Substitutions in a minibinder against a periplasmic chaperone

A target tyrosine stands out at this site, surrounded by side chains from the starting binder's strands, helix and one loop. The target is a periplasmic chaperone from Haemophilus influenzae HK1212. The binder has 66 residues, and its second and third strands pair with the target strand that carries this tyrosine. All structures and binding effects here come from prediction rather than measurement.

Target sequence: MLDIPPKPSKAFLESNQNFLQFAVRSRLKFFYRPENLPMKPEEAYKMVRWQAVSNGVNVNNPTPYYLSYVSAEVNRTPLKKVRMVAPFSQAVFEGKGTHKGDKLKWYLVNDYGGDSTGEAVLQ

Starting binder: SNLPIRVLDVEEDHGSFAVEIEVDASREEILRNMDYVVSFVEAELKKYKDELKGELIAHFTGQSVV

A model of the two together, with the target as the first chain:
Amino acid sequence: MLDIPPKPSKAFLESNQNFLQFAVRSRLKFFYRPENLPMKPEEAYKMVRWQAVSNGVNVNNPTPYYLSYVSAEVNRTPLKKVRMVAPFSQAVFEGKGTHKGDKLKWYLVNDYGGDSTGEAVLQ
Amino acid sequence: SNLPIRVLDVEEDHGSFAVEIEVDASREEILRNMDYVVSFVEAELKKYKDELKGELIAHFTGQSVV
Repeated sequence: MLDIPPKPSKAFLESNQNFLQFAVRSRLKFFYRPENLPMKPEEAYKMVRWQAVSNGVNVNNPTPYYLSYVSAEVNRTPLKKVRMVAPFSQAVFEGKGTHKGDKLKWYLVNDYGGDSTGEAVLQ
Repeated sequence: SNLPIRVLDVEEDHGSFAVEIEVDASREEILRNMDYVVSFVEAELKKYKDELKGELIAHFTGQSVV
């Protein structure tokens, strides 16, 4: 007896596209960014919320900007899974021993090829 | 095109929007009908904003089987 999953996975659907069409639902997220944003990118960096969580730091981006984080560290310890955070989105940068009140340093690449660095206190 | 589309969430901040939708269609079918899907999202955004002169960026975020 074949030990095949009872329902198709995303990978299975992609591999069988031309032979079988399943009833599927796709989710999409659309980001609308107006031409005349009311804030400068530098102000957006200050709105980001950095919260200590059990497996690192939750990064909450409440701004319309893509924030292309390259690195972040807490008490001189680099976090893992540092990545771009989309507008109005959250991500967890992984780390151990992160606590409310800890100092965080972040580094990101800006839209014009330079970089920006800053600090925050974990909430 | 007449793909069933549902709005799951609309978030607004400082004139920017994030709109999450669910479509009863595959990725390939959506791509073939992207003009229709984009028009649907633009119509939803016009409930909040009279002019859409900004940038609209789409990301596929998930898929499930019905």

Each variant is made from, and compared with, the incumbent, meaning the best design so far.

Variant 1. Binder Glu28, a helix residue with no steady target contact, becomes Tyr. Predicted binding is down against the incumbent. The variant cannot be placed confidently on the target, and the contacts do not explain the loss.

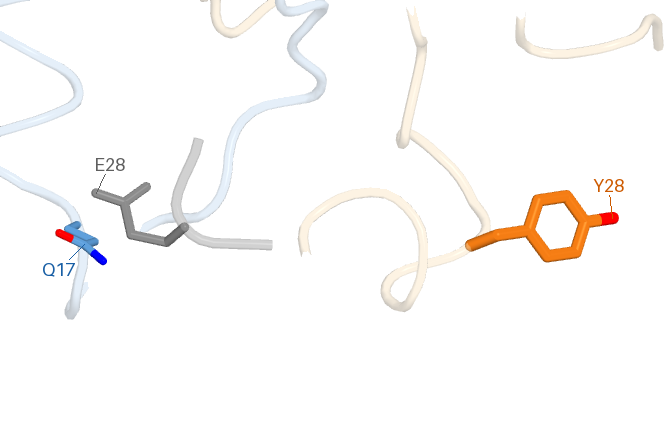
Glu28 to Tyr, overlaid on the earlier pose near target Gln17, with the old side chain gray, the new one orange and the target blue. Each close-up shows one of several predicted models, with close polar atoms joined by dashes; the text counts only contacts that most of the models share.

Variant 2. Binder Ala18, which rests on target Phe31 from the second strand, becomes Val. The variant is expected to roughly keep the incumbent's affinity and is not carried forward. Val18 reaches target Lys29 as well as Phe31, and binder Glu20 and Thr61 also meet Lys29. There seems to be room for a branched side chain, but little reward.

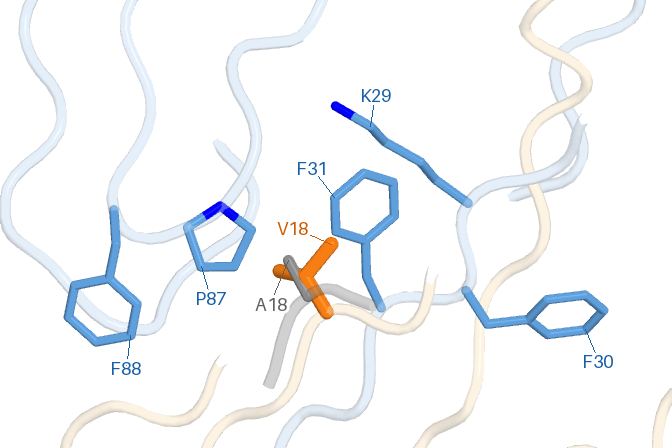
Ala18 to Val, with target Lys29, Phe30, Phe31, Pro87 and Phe88.

Variant 3. Binder Leu56, lying against target Phe30 and Tyr32 from the third strand, becomes Val. After this substitution, computed affinity is lower. No reliable pose emerges, but the shorter valine may be unable to span both rings.

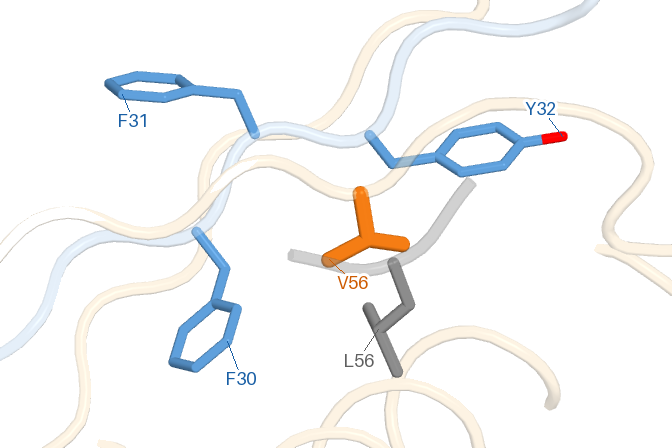
Leu56 to Val, with target Phe30, Phe31 and Tyr32.

Variant 4. Binder Val23, in the second strand, becomes Phe; the valine's backbone hydrogen-bonds to that of target Ser26. Modelled binding is down against the incumbent. The binder's placement becomes uncertain. Phenylalanine can make the same backbone bond, so its bulk is the likelier problem.

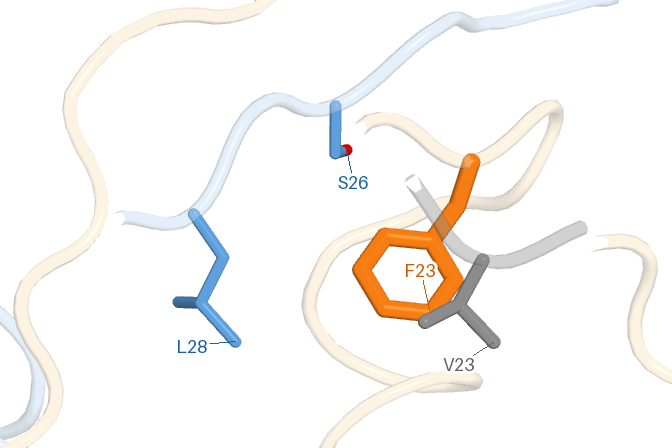
Val23 to Phe, with target Ser26 and Leu28.

Variant 5. Binder Val37, a helix residue touching target Phe30, becomes Trp. The variant is predicted to lose affinity for the target. It has no dependable bound arrangement, perhaps because an indole cannot fit where valine sits between the helix and Phe30.

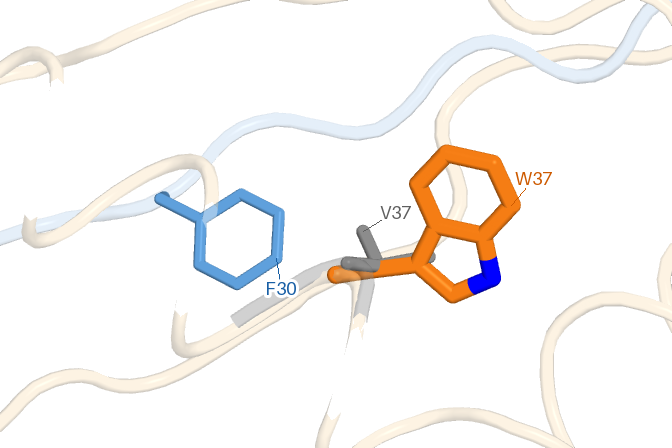
Val37 to Trp, overlaid on the earlier pose, with target Phe30.

Variant 6. Binder Leu52, a loop residue against target Tyr32, becomes Phe. After the substitution, predicted affinity is lower. The complex is too uncertain to assign new contacts. A rigid ring may fit the crowded surroundings of Tyr32 less well than leucine does.

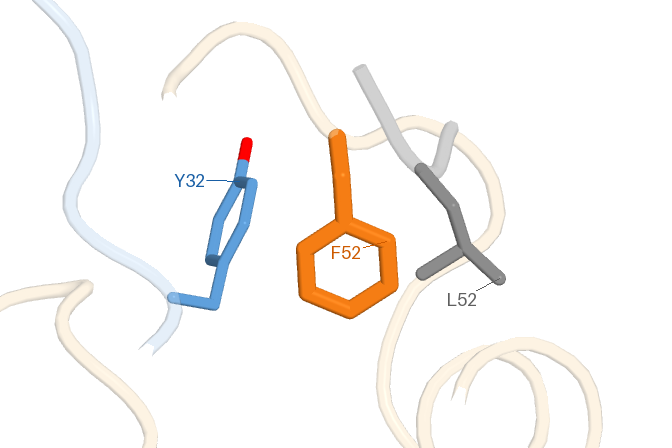
Leu52 to Phe, with target Tyr32.

Variant 7. Binder Glu55, in the third strand, becomes Leu; the glutamate holds target Arg33 by backbone pairing and a salt bridge. Computed binding is about flat, and the incumbent stays. Leu55 keeps the backbone bond and trades the salt bridge for contact with target Asp111. Elsewhere the binder gains packing on target Pro87 and Tyr66, while its Gly54 loses a hydrogen bond to Tyr32. Either these changes offset one another or the salt bridge contributes little.

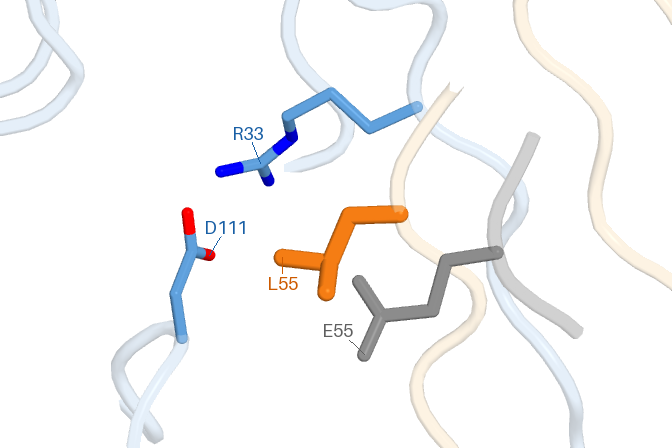
Glu55 to Leu, with target Arg33 and Asp111.

Variant 8. Binder His59, which pairs with the backbone of target Lys29 and leans on Phe31 from the third strand, becomes Asn. The variant is predicted to keep about the incumbent's affinity and is set aside. Asn59 retains the pairing but leaves Phe31, and the bond from binder Gly54 to target Tyr32 is again lost. The ring contact appears dispensable.

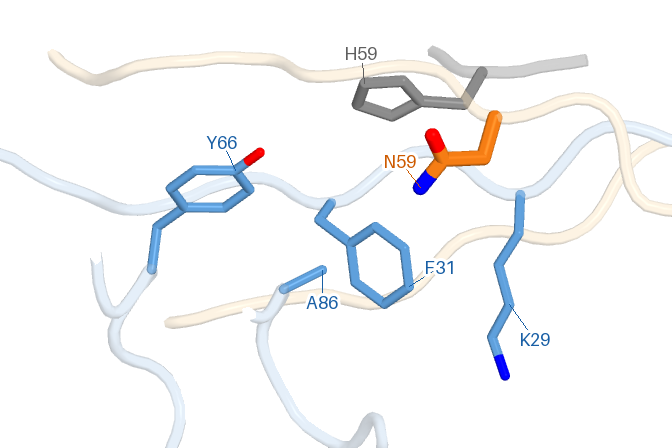
His59 to Asn, with target Lys29, Phe31, Tyr66 and Ala86.

Variant 9. The same binder His59, beside target Lys29 and Phe31, becomes Met. Afterward, modelled affinity is essentially the same, so histidine stays. Met59 keeps both the backbone bond and the Phe31 packing, though binder Gly54 loses its bond to target Tyr32. With His, Asn and Met performing alike, this position probably contributes mainly through its backbone.

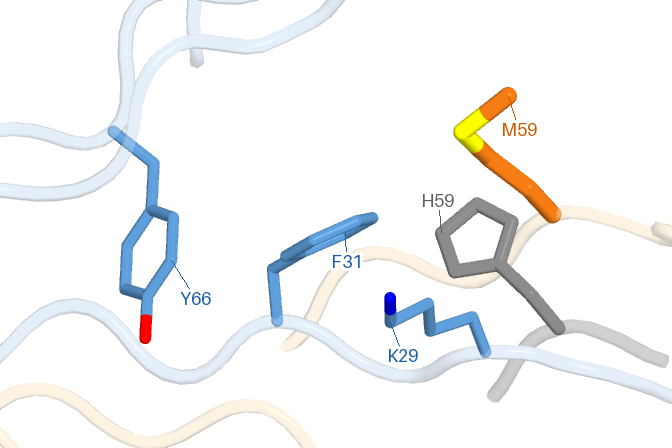
His59 to Met, with target Lys29, Phe31 and Tyr66.

Variant 10. Binder Asp13, touching target Phe88 from the first strand, becomes His. Predicted binding is up, and this variant becomes the incumbent. His13 lies against target Ala86 and Pro87, binder Ser16 and Ala18 gain contact with target Tyr66, and Ala18 also reaches target Met84. A largely neutral ring plausibly suits this mostly nonpolar patch better than a carboxylate, letting the neighboring strand settle closer.

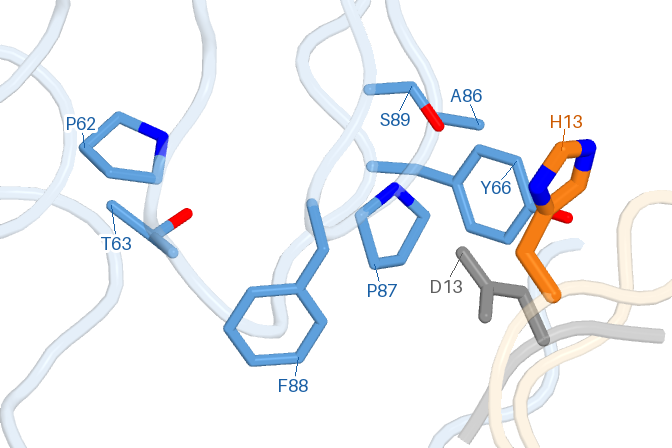
Asp13 to His, with target residues including Tyr66, Ala86, Pro87 and Phe88.

Variant 11. Binder Glu11, a first-strand residue that only grazes target Tyr66 and Met84, becomes Pro. The variant is expected to lose a great deal of affinity. Pro11 still brushes Tyr66, but binder His13 leaves target Pro87, and binder Phe17 loses both its backbone bond and its packing with target Tyr32. Proline lacks an amide hydrogen and restricts the backbone, so it probably distorts the first strand and the second along with it.

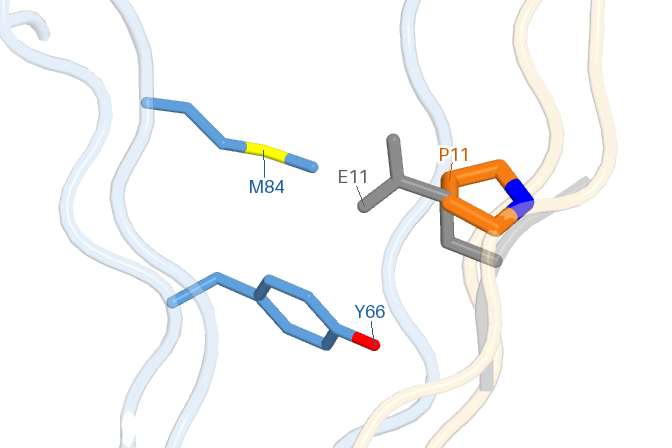
Glu11 to Pro, with target Tyr66 and Met84.

Variant 12. Binder Lys49, a loop residue lying against target Tyr32, becomes Ala. After this substitution, computed affinity is lower. Ala49 makes no lasting target contact, and a new contact between binder His13 and target Tyr66 does not compensate. Lysine's long hydrocarbon stem likely covers the Tyr32 ring in a way a methyl group cannot.

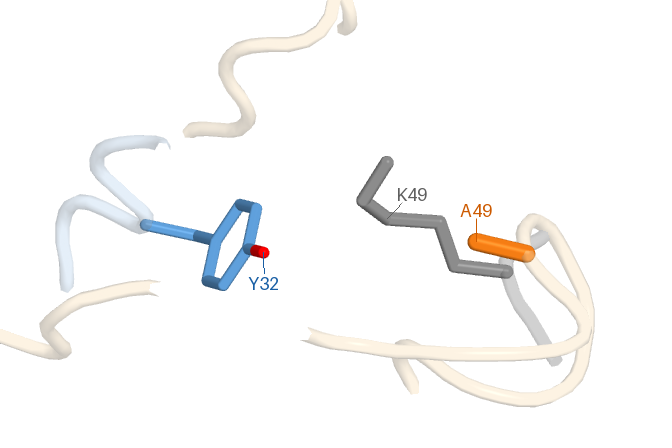
Lys49 to Ala, with target Tyr32.

Variant 13. Binder Ile21, in the second strand, becomes Val; the isoleucine pairs with the backbone of target Leu28 and touches Leu28 and Phe30. Predicted binding is roughly flat, and the incumbent keeps Ile21. Valine preserves all these contacts, suggesting that the extra carbon adds little.

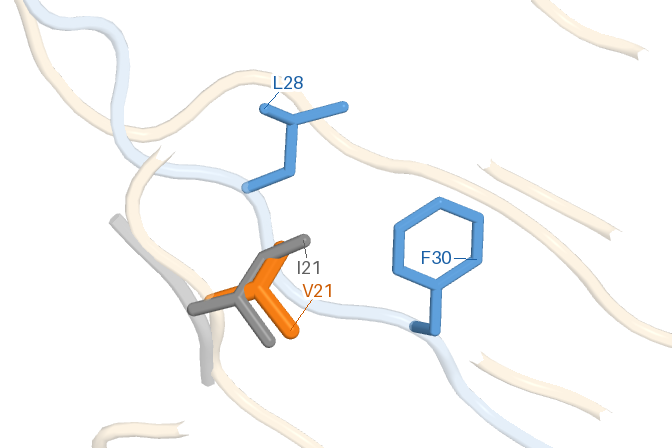
Ile21 to Val, with target Leu28 and Phe30.

Variant 14. Binder Glu12, in the first strand and only just reaching target Tyr66, becomes Ile. The variant is predicted to lose affinity by a large margin. Ile12 has no persistent target contact. Binder Ile57 gains target Phe31, but binder Ala18 leaves target Met84, Lys49 leaves target Tyr32, and His59 loses a hydrogen bond to the backbone of target Asn110. Such scattered changes suggest a shift in how the binder sits, though its cause is unclear.

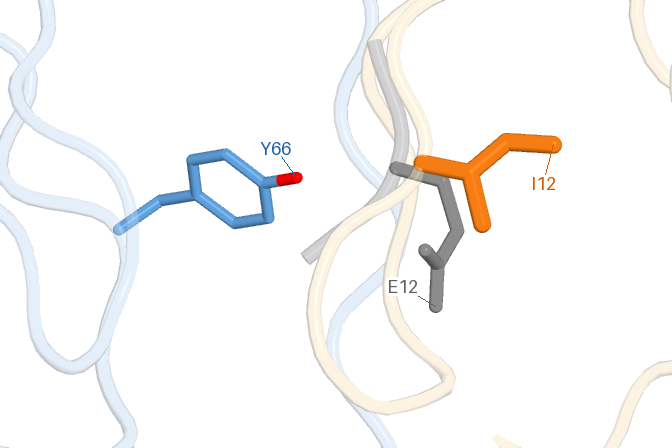
Glu12 to Ile, with target Tyr66.

Variant 15. Binder Gly54, a loop residue whose backbone hydrogen-bonds to target Tyr32, becomes Gln. After the substitution, modelled affinity is far lower. No trustworthy pose is found. Variants 7 to 9 lose that bond at no evident cost, so the likelier explanation is that the loop needs glycine's small size or backbone freedom.

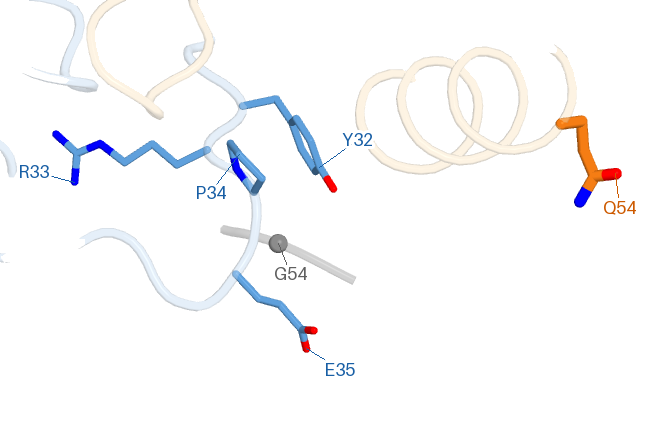
Gly54 to Gln, overlaid on the earlier pose, with target Tyr32, Arg33, Pro34 and Glu35.

Variant 16. Binder Ser64, paired with the backbone of target Arg25 from the third strand, becomes Tyr. Predicted binding is sharply up, and the variant becomes the incumbent. Tyr64 keeps the pairing and also lies against Arg25. Binder Asp24 gains packing on that arginine, and binder Gln63 gains a hydrogen bond to target Ser26. Aromatic rings suit arginine through stacking and cation–π attraction, which may account for the gain.

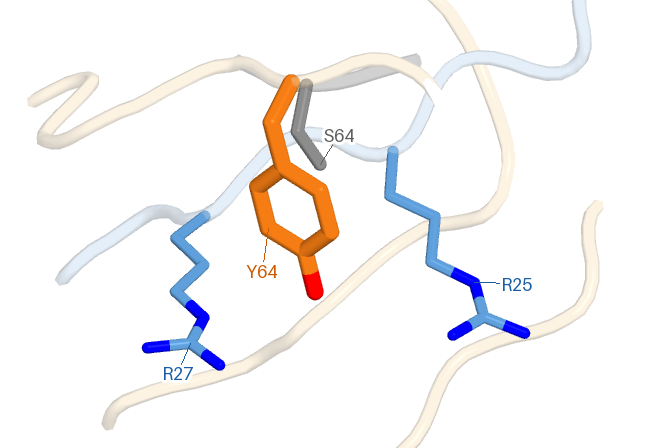
Ser64 to Tyr, with target Arg25 and Arg27.

The best design overall is variant 16, which carries Asp13 to His and Ser64 to Tyr. Its interface is modelled with confidence, and its predicted binding is far better than that of the starting binder.

Final binder: SNLPIRVLDVEEHHGSFAVEIEVDASREEILRNMDYVVSFVEAELKKYKDELKGELIAHFTGQYVV

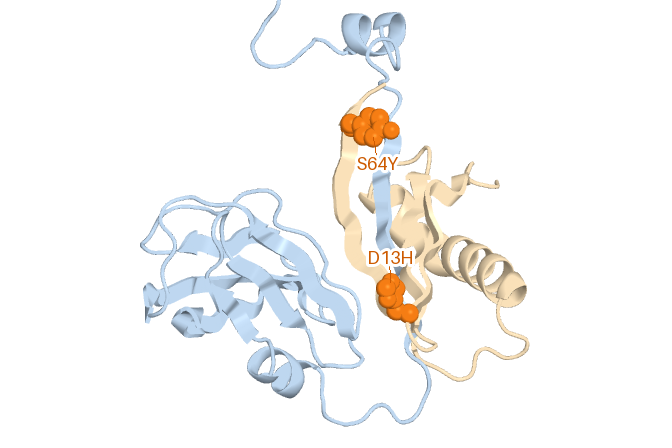
The final complex, with the target pale blue, the binder pale orange, and the substituted His13 and Tyr64 side chains as orange spheres.

The predictions favor a binder that pairs its backbone along both sides of the target stretch from Ala23 to Arg33 and covers target Leu28, Phe30 and Tyr32 with well-fitted aliphatic groups. On the binder, that means Ile or Val at 21, Val at 37, Leu at 52 and 56, and a long side chain such as Lys at 49. The gains come on the flanks of this core: Tyr at 64 against target Arg25, and His at 13 against target Ala86 and Pro87. Binder positions 18, 55 and 59 tolerate the substitutions tried, without predicted benefit.

The predictions disfavor the aromatic replacements tried at binder positions 23, 28, 37 and 52, and shorter side chains at 49 and 56. They weigh most heavily against Pro at 11, Ile at 12 and Gln at 54, so Glu11, Glu12 and Gly54 are best kept even though they offer the target little or no side-chain contact.